# A nanobody against a PaaX-like repressor domain

The target was the transcriptional repressor PaaX-like central Cas2-like domain-containing protein from the Parcubacteria group.

Target sequence: MLYRIDEIQLKKPTIWDKKWRLIMFDIPHNKKASRDALRAKLRQLDFYPLQKSVFVTPYPCEDEIDFIGSVFGVRSHILILSLPTFSEDGTWQNYFNLKKL

Starting nanobody, numbered sequentially along the chain: QVQLQESGGGLVQAGESLRLSCAASGGTLSTYVSGWFRQAPGKEREFVASILAGSGSTYAMDFVKGRFTISRDNSKNTLYLQMNSLKPEDTAVYYCAAFEAWRVSNSPGFKGYWGQGTQVTVSS

In silico complex, binder last:
């Protein structure tokens, strides 16, 4: 399986599995360029920015994040949490247009 | 192997405050991403707040933002949750957790270390 960093895309299933993927990273200052590249890639892939180092998506993304982290040399600084939906996640659902599905 | 023990829960009235503590042993808490989760009866466990390992940057979910503050005292190897303006909806068992700050694609989901939980009950 070959990925290209400039062509990578998330798979966006038509049926949401009712899980959120929270992406958190703690990249040291001496890798600032890689941290900035990771942020830019996450925004390009439509992850929702909660903070500078915290992003969320409803879509499965572990393989894509693993590849991106390896390309930028920051794989060991990234944490993915799988969270169930919750009653007050309406802002996130609205951003991803999940309520119309 | 990190071991986590929560304390500070109890019964309070709406509008009051509580401070939860999570003492860690068997590892240095500041080398993990750590945080608080909660589980009300009949509901799934939900994420409340986190603090990053190196930077100590914090994040709190919108439903507690402005009311709950997560912090870590590295000298005591302890994580805290200051809970102000408590509401009956905050009634739950609160768990502290610690996670490694990395993922590999061929691993199962992240391995986390969890405490046993502390009950918080907010009466109206």
């Amino acid at each position: 399986m070959l990925y290209r960093i400039d062509e990578i895309q998330l798979k966006k299933p038509t049926i949401w599995d009712k899980k959120w993927r929270l992406i958190m990273f703690d990249i040291p200052h001496n890798k600032k360029a890689s941290r900035d590249a990771l942020r830019a890639k996450l925004r390009q892939l439509d992850f929702y920015p909660l903070q500078k180092s915290v992003f969320v998506t409803p879509y499965p993304c572990e393989d894509e994040i693993d590849f991106i982290g390896s390309v930028f040399g920051v794989r060991s600084h990234i944490l993915i949490l799988s969270l169930p939906t919750f009653s007050e996640d309406g802002t996130w659902q609205n951003y991803f247009n999940l309520k119309k599905l | 192997q990190v071991q986590l023990q929560e304390s500070g829960g109890g019964l309070v009235q709406a509008g009051e405050s509580l401070r939860l503590s999570c003492a860690a042993s068997g590892g240095t808490l500041s080398t993990y991403v750590s945080g608080w989760f909660r589980q009300a009866p009949g509901k799934e466990r939900e994420f409340v707040a986190s603090i990053l390992a190196g930077s100590g940057s914090t994040y709190a979910m919108d439903f507690v933002k402005g009311r709950f503050t997560i912090s870590r005292d590295n000298s005591k190897n302890t994580l805290y949750l200051q809970m102000n303006s408590l509401k009956p909806e905050d009634t739950a068992v609160y768990y502290c957790a610690a996670f490694e700050a990395w993922r590999v694609s061929n691993s199962p989901g992240f391995k986390g270390y969890w405490g046993q939980g502390t009950q918080v009950t907010v009466s109206s």

Every structure and binding outcome here was computed rather than measured.

## CDR2 and CDR3 around target D26 and S76

Swapped into the starting design, G54R+W102S boosted predicted binding. In CDR2, R54 kept glycine's backbone hydrogen bond to target D26 and also reached target P28. In CDR3, tryptophan had simply rested against target S76, whereas serine added a backbone-to-backbone hydrogen bond there. Either change could have helped, and the pair became the running best.

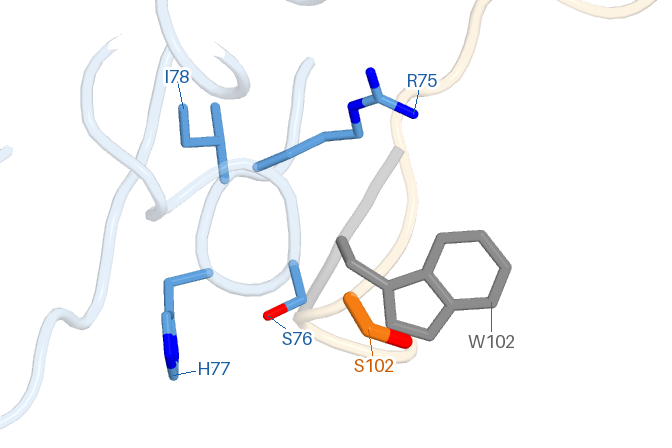
Here is W102S beside target R75, S76, H77 and I78, with the old side chain gray, the new one orange and target residues blue. Dashes in these pictures mark polar contacts in a single prediction; the discussion ignores those that don't recur across predictions.

When R54F+F110M was introduced, the modelled complex was weaker. F54 held the backbone bond to target D26 but lost P28. In CDR3, F110 had touched target L79 and L81, while methionine reached only L81. Both changes gave up nonpolar contact, and we kept neither.

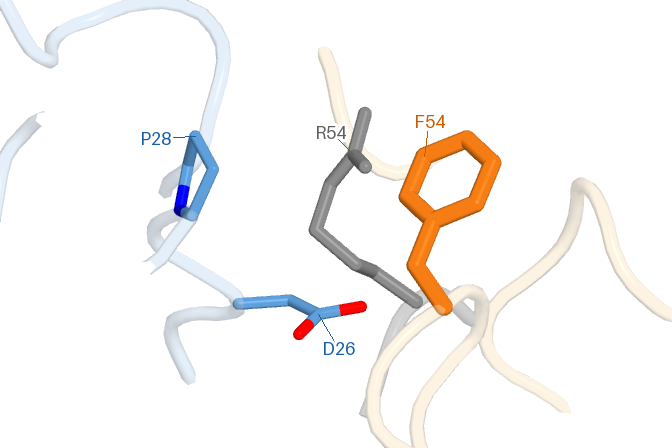
R54F is shown with target D26 and P28.

Our model suggested that R54F+F99Y hindered recognition of the target. This time F54 retained P28, but tyrosine at CDR3 position 99 kept only L79 of the target's leucine pair, and binder S102 let go of target S76. The added hydroxyl may have suited this greasy surface poorly, although R54F could also have been responsible.

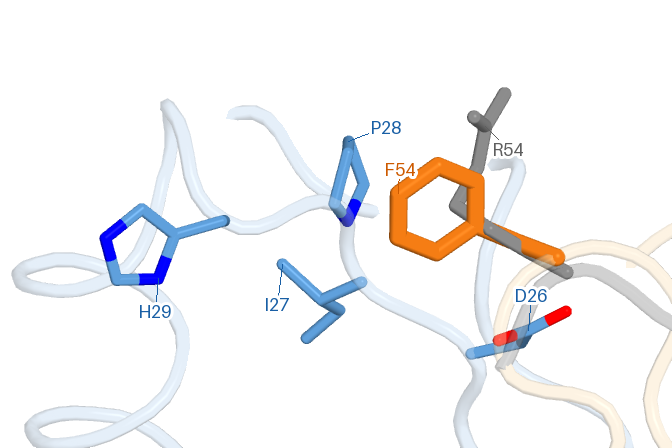
R54F appears alongside target D26, I27, P28 and H29.

Placed in the running best, A53V+S102R greatly impaired predicted binding. V53 in CDR2 preserved alanine's backbone bond to target D26, and binder R54 gained contact with that aspartate. R102 still touched target S76 but lacked serine's backbone bond. Like the original tryptophan, arginine may have been too bulky to let the backbones meet.

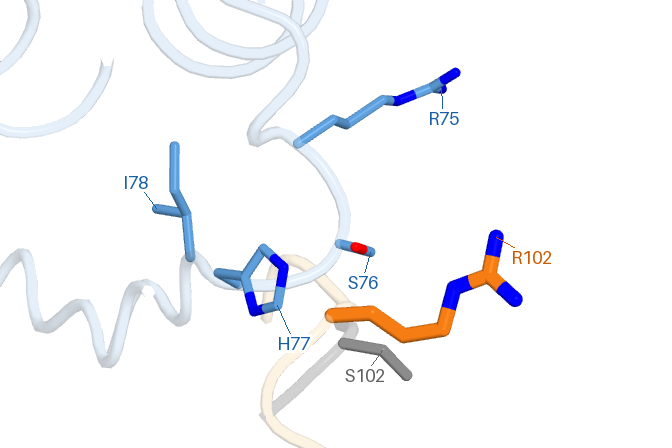
S102R sits among target R75, S76, H77 and I78.

With R54Y+S102I, the computed complex was weaker. Y54 kept the backbone bond to target D26 and lay against D26 and P28, though without arginine's positive charge. I102 abandoned target S76 for L79. Again, a larger residue at 102 went with a missing backbone bond, and the running best stood.

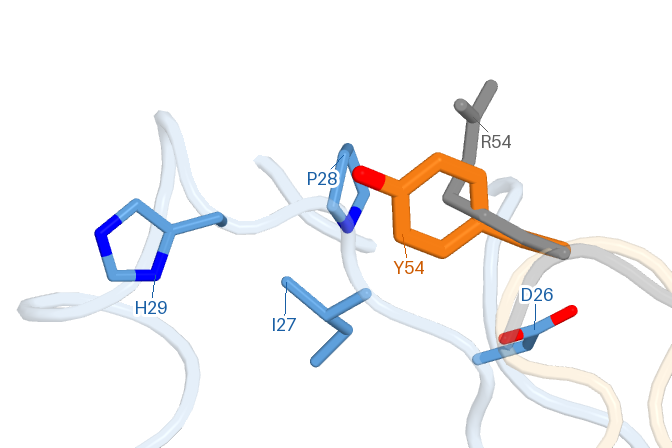
R54Y is drawn with target D26, I27, P28 and H29.

## The target's leucine patch and the surroundings of D26

The model indicated that F110Y hindered recognition. Notice that the only addition was a hydroxyl. Tyrosine left target L79 and L81 and merely grazed S82, and a new contact between binder V104 and target I78 did not compensate. Since methionine had also lost ground here, phenylalanine seemed the best match for these leucines.

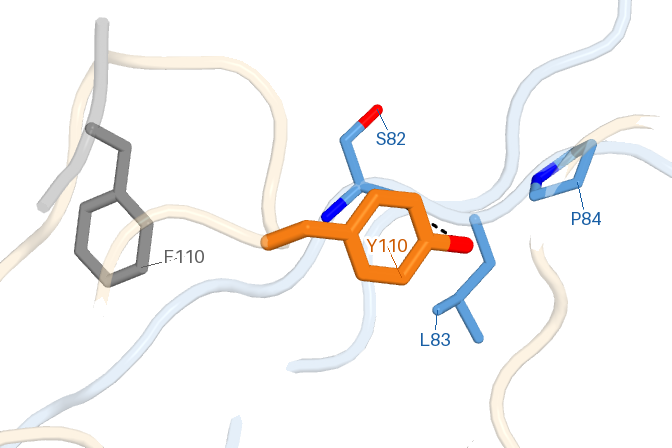
F110Y is seen near target S82, L83 and P84, with the old binder superimposed on the new pose.

Swapped into the running best, S55D severely impaired predicted binding. This CDR2 serine had hydrogen-bonded to target D26 through both backbone and side chain. Aspartate lost that bonding and put one negative charge beside another, which probably outweighed the extra contact that binder R54 made with D26.

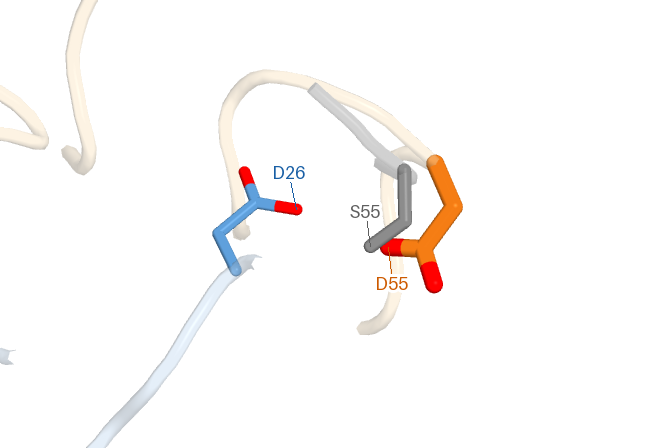
S55D is pictured with target D26.

When A101F was introduced, the modelled complex was tighter. In CDR3, alanine had only brushed target S76 through L79. Phenylalanine settled against target F25, D26, H77, I78 and L79, apparently filling unused space, and framework F37 picked up target L83. This variant became the running best.

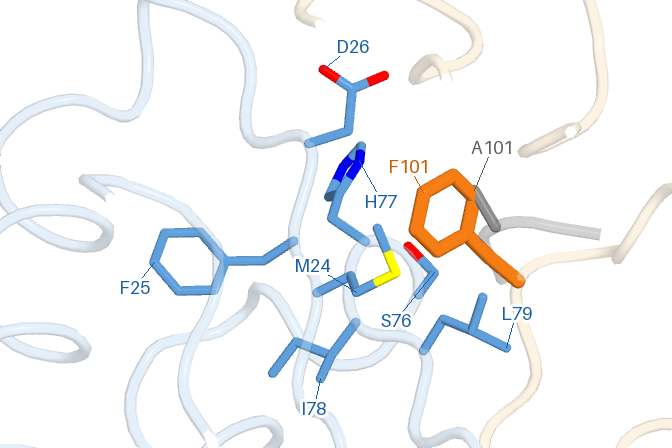
A101F is shown with target M24, F25, D26, S76, H77, I78 and L79.

Our model suggested that A53P+F101L greatly enhanced recognition. P53 lay against target D26 but, having no amide hydrogen, gave up alanine's backbone bond. L101 kept only target H77 from phenylalanine's contacts. These local losses hardly explained the gain. Perhaps proline stiffened CDR2, or leucine let CDR3 sit better: in this design, binder S102 paired its backbone with target I78, and binder R103 with target I80. We carried both changes forward.

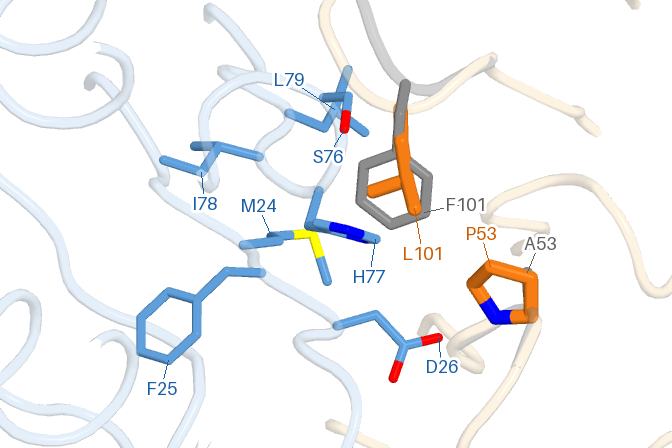
F101L and A53P appear with target M24, F25, D26, S76, H77, I78 and L79.

## The CDR3 backbone and CDR2 position 54

Put into this running best, L101N+R103D sharply impaired predicted binding. N101 still touched target H77, but D103 lost arginine's backbone pairing with target I80 and only skimmed R75 and S76. Binder S102 came away from target S76 and I78, and binder V104 from target E62. The loop seemed to have peeled off, though we could not say which change caused it.

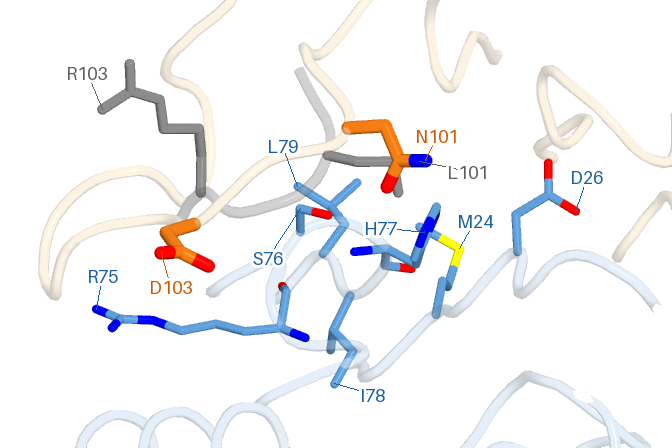
L101N and R103D are drawn with target M24, D26, R75, S76, H77, I78 and L79.

With R54K, the computed complex was essentially no different. By now arginine had a salt bridge with target D26, a hydrogen bond to the backbone of I27 and contact with P28. Lysine retained only the backbone bond to D26. Those side-chain contacts therefore seemed dispensable, at least while a positive charge remained. Arginine stayed in the running best.

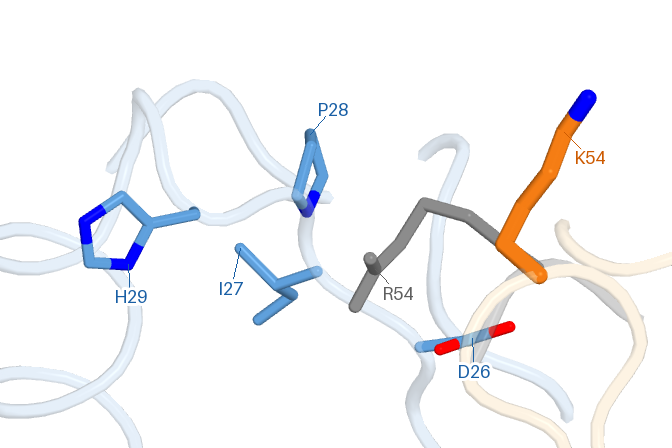
R54K is seen beside target D26, I27, P28 and H29.

The model suggested that F99I+N106W strongly hindered recognition. I99 kept target L79 but lost L81. In CDR3, W106 replaced asparagine's contact with target S82 by a hydrogen bond to its backbone. Binder F47 and S50 gained target M24, but binder V33 lost it, while binder S102 and V104 lost target S76 and I80, respectively. The new bond apparently could not pay for this disturbed fit.

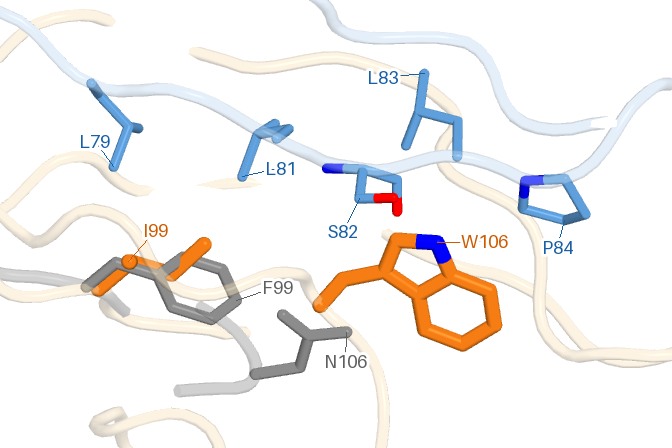
N106W and F99I are shown with target L79, L81, S82, L83 and P84, with the old binder overlaid on the new pose.

## CDR1 and CDR3 over target M24 and L79

Swapped into the running best, V33F+T58Q greatly impaired predicted binding. In CDR1, F33 kept valine's contacts with target M24 and L79 and added F25. In CDR2, Q58 preserved threonine's backbone bond to target Q51. The losses lay in CDR3, where L101 left target H77 and S102 left target S76 and I78. The larger ring may have crowded that loop.

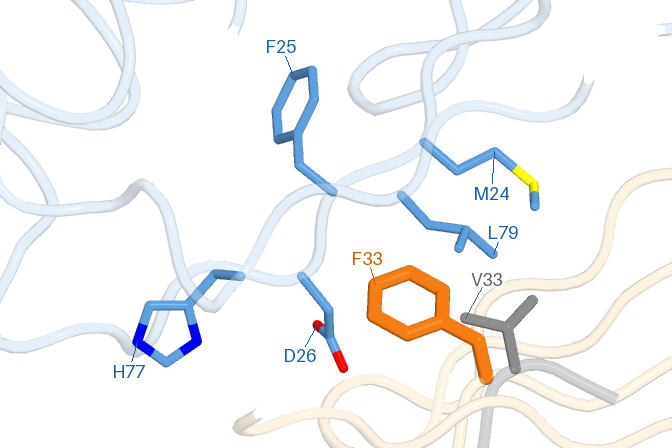
V33F is pictured with target M24, F25, D26, H77 and L79.

When V33P+T58A was introduced, the modelled complex was far weaker. A58 maintained the bond to target Q51, as expected of a backbone interaction. P33 kept target L79 but lost M24. Binder S102 and R103 also lost their pairing with target I78 and I80, and S102 left S76. Valine's particular shape may have helped seat CDR3.

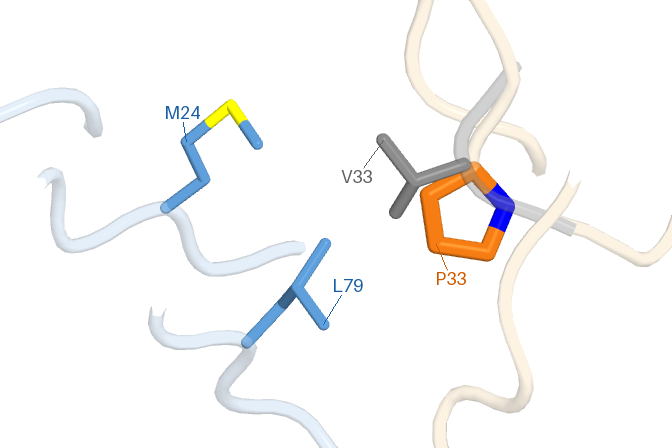
V33P appears with target M24 and L79.

Our model suggested that F99V+S105N severely hindered recognition. Like tyrosine and isoleucine before it, V99 held target L79 but missed L81. In CDR3, S105 had paired with the backbone of target I80, touched L81 and hydrogen-bonded to the backbone of S82; asparagine made no lasting contact. The pose shifted, with binder F37 reaching target L81, V33 leaving M24, and S102 leaving S76 and I78. Either change could have unseated the loop.

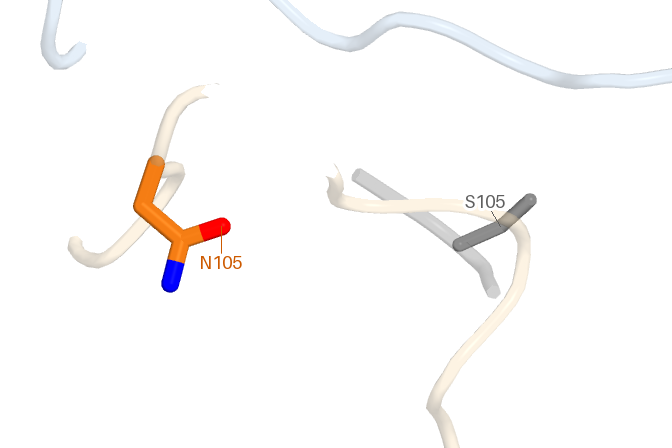
S105N is shown with the old binder superimposed on the new pose and no target residue near enough to draw.

Placed in the running best, V33F+V104N impaired predicted binding. In CDR3, N104 traded valine's contacts with target E62 and I80 for a hydrogen bond to R75. F33 again added target F25, and binder L101 and S102 lost the same contacts as in the earlier V33F variant. That repetition supported the crowding idea, although V33F was never tested alone.

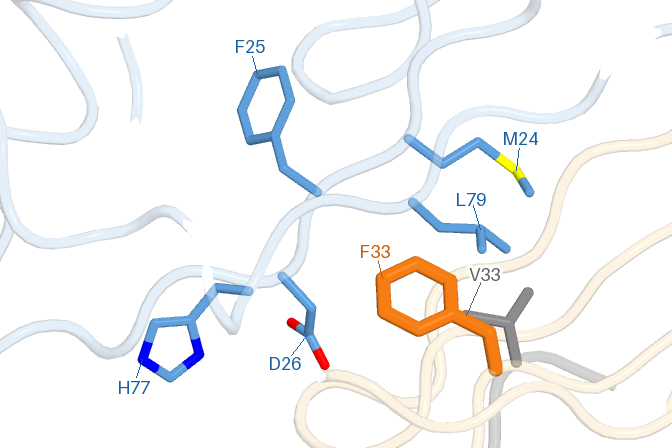
V33F is drawn with target M24, F25, D26, H77 and L79.

## The interface as a whole

The best design overall carried A53P+G54R+A101L+W102S. It was predicted to bind far better than the start, with a confidently modelled interface.

Final sequence: QVQLQESGGGLVQAGESLRLSCAASGGTLSTYVSGWFRQAPGKEREFVASILPRSGSTYAMDFVKGRFTISRDNSKNTLYLQMNSLKPEDTAVYYCAAFELSRVSNSPGFKGYWGQGTQVTVSS

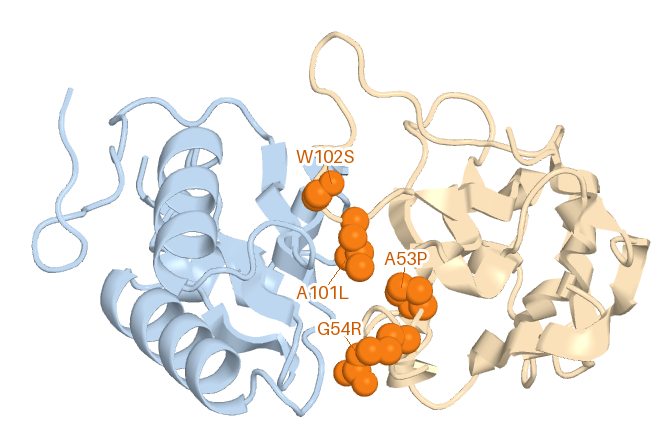
The whole final complex has the target in pale blue, the binder in pale orange and side chains differing from the start as orange spheres.

So what did this target want? The predictions favored a CDR3 lying along the target's strand, with binder S102 paired to I78, and R103 and S105 to I80. They favored a small residue at 102 and a nonpolar one larger than alanine at 101. Over target M24, L79 and L81, they preferred valine at binder position 33 and phenylalanine at 99 and 110.

Around target D26, they favored a neutral hydrogen-bond donor such as serine at binder position 55, arginine or lysine at 54, and proline at 53, judged only together with L101. Binder F47, Y59, M61 and F63 supplied further nonpolar contact but were never varied.

They argued against a negative charge beside target D26, added hydroxyls against the target's leucines, and new contacts gained at the expense of CDR3's backbone pairing.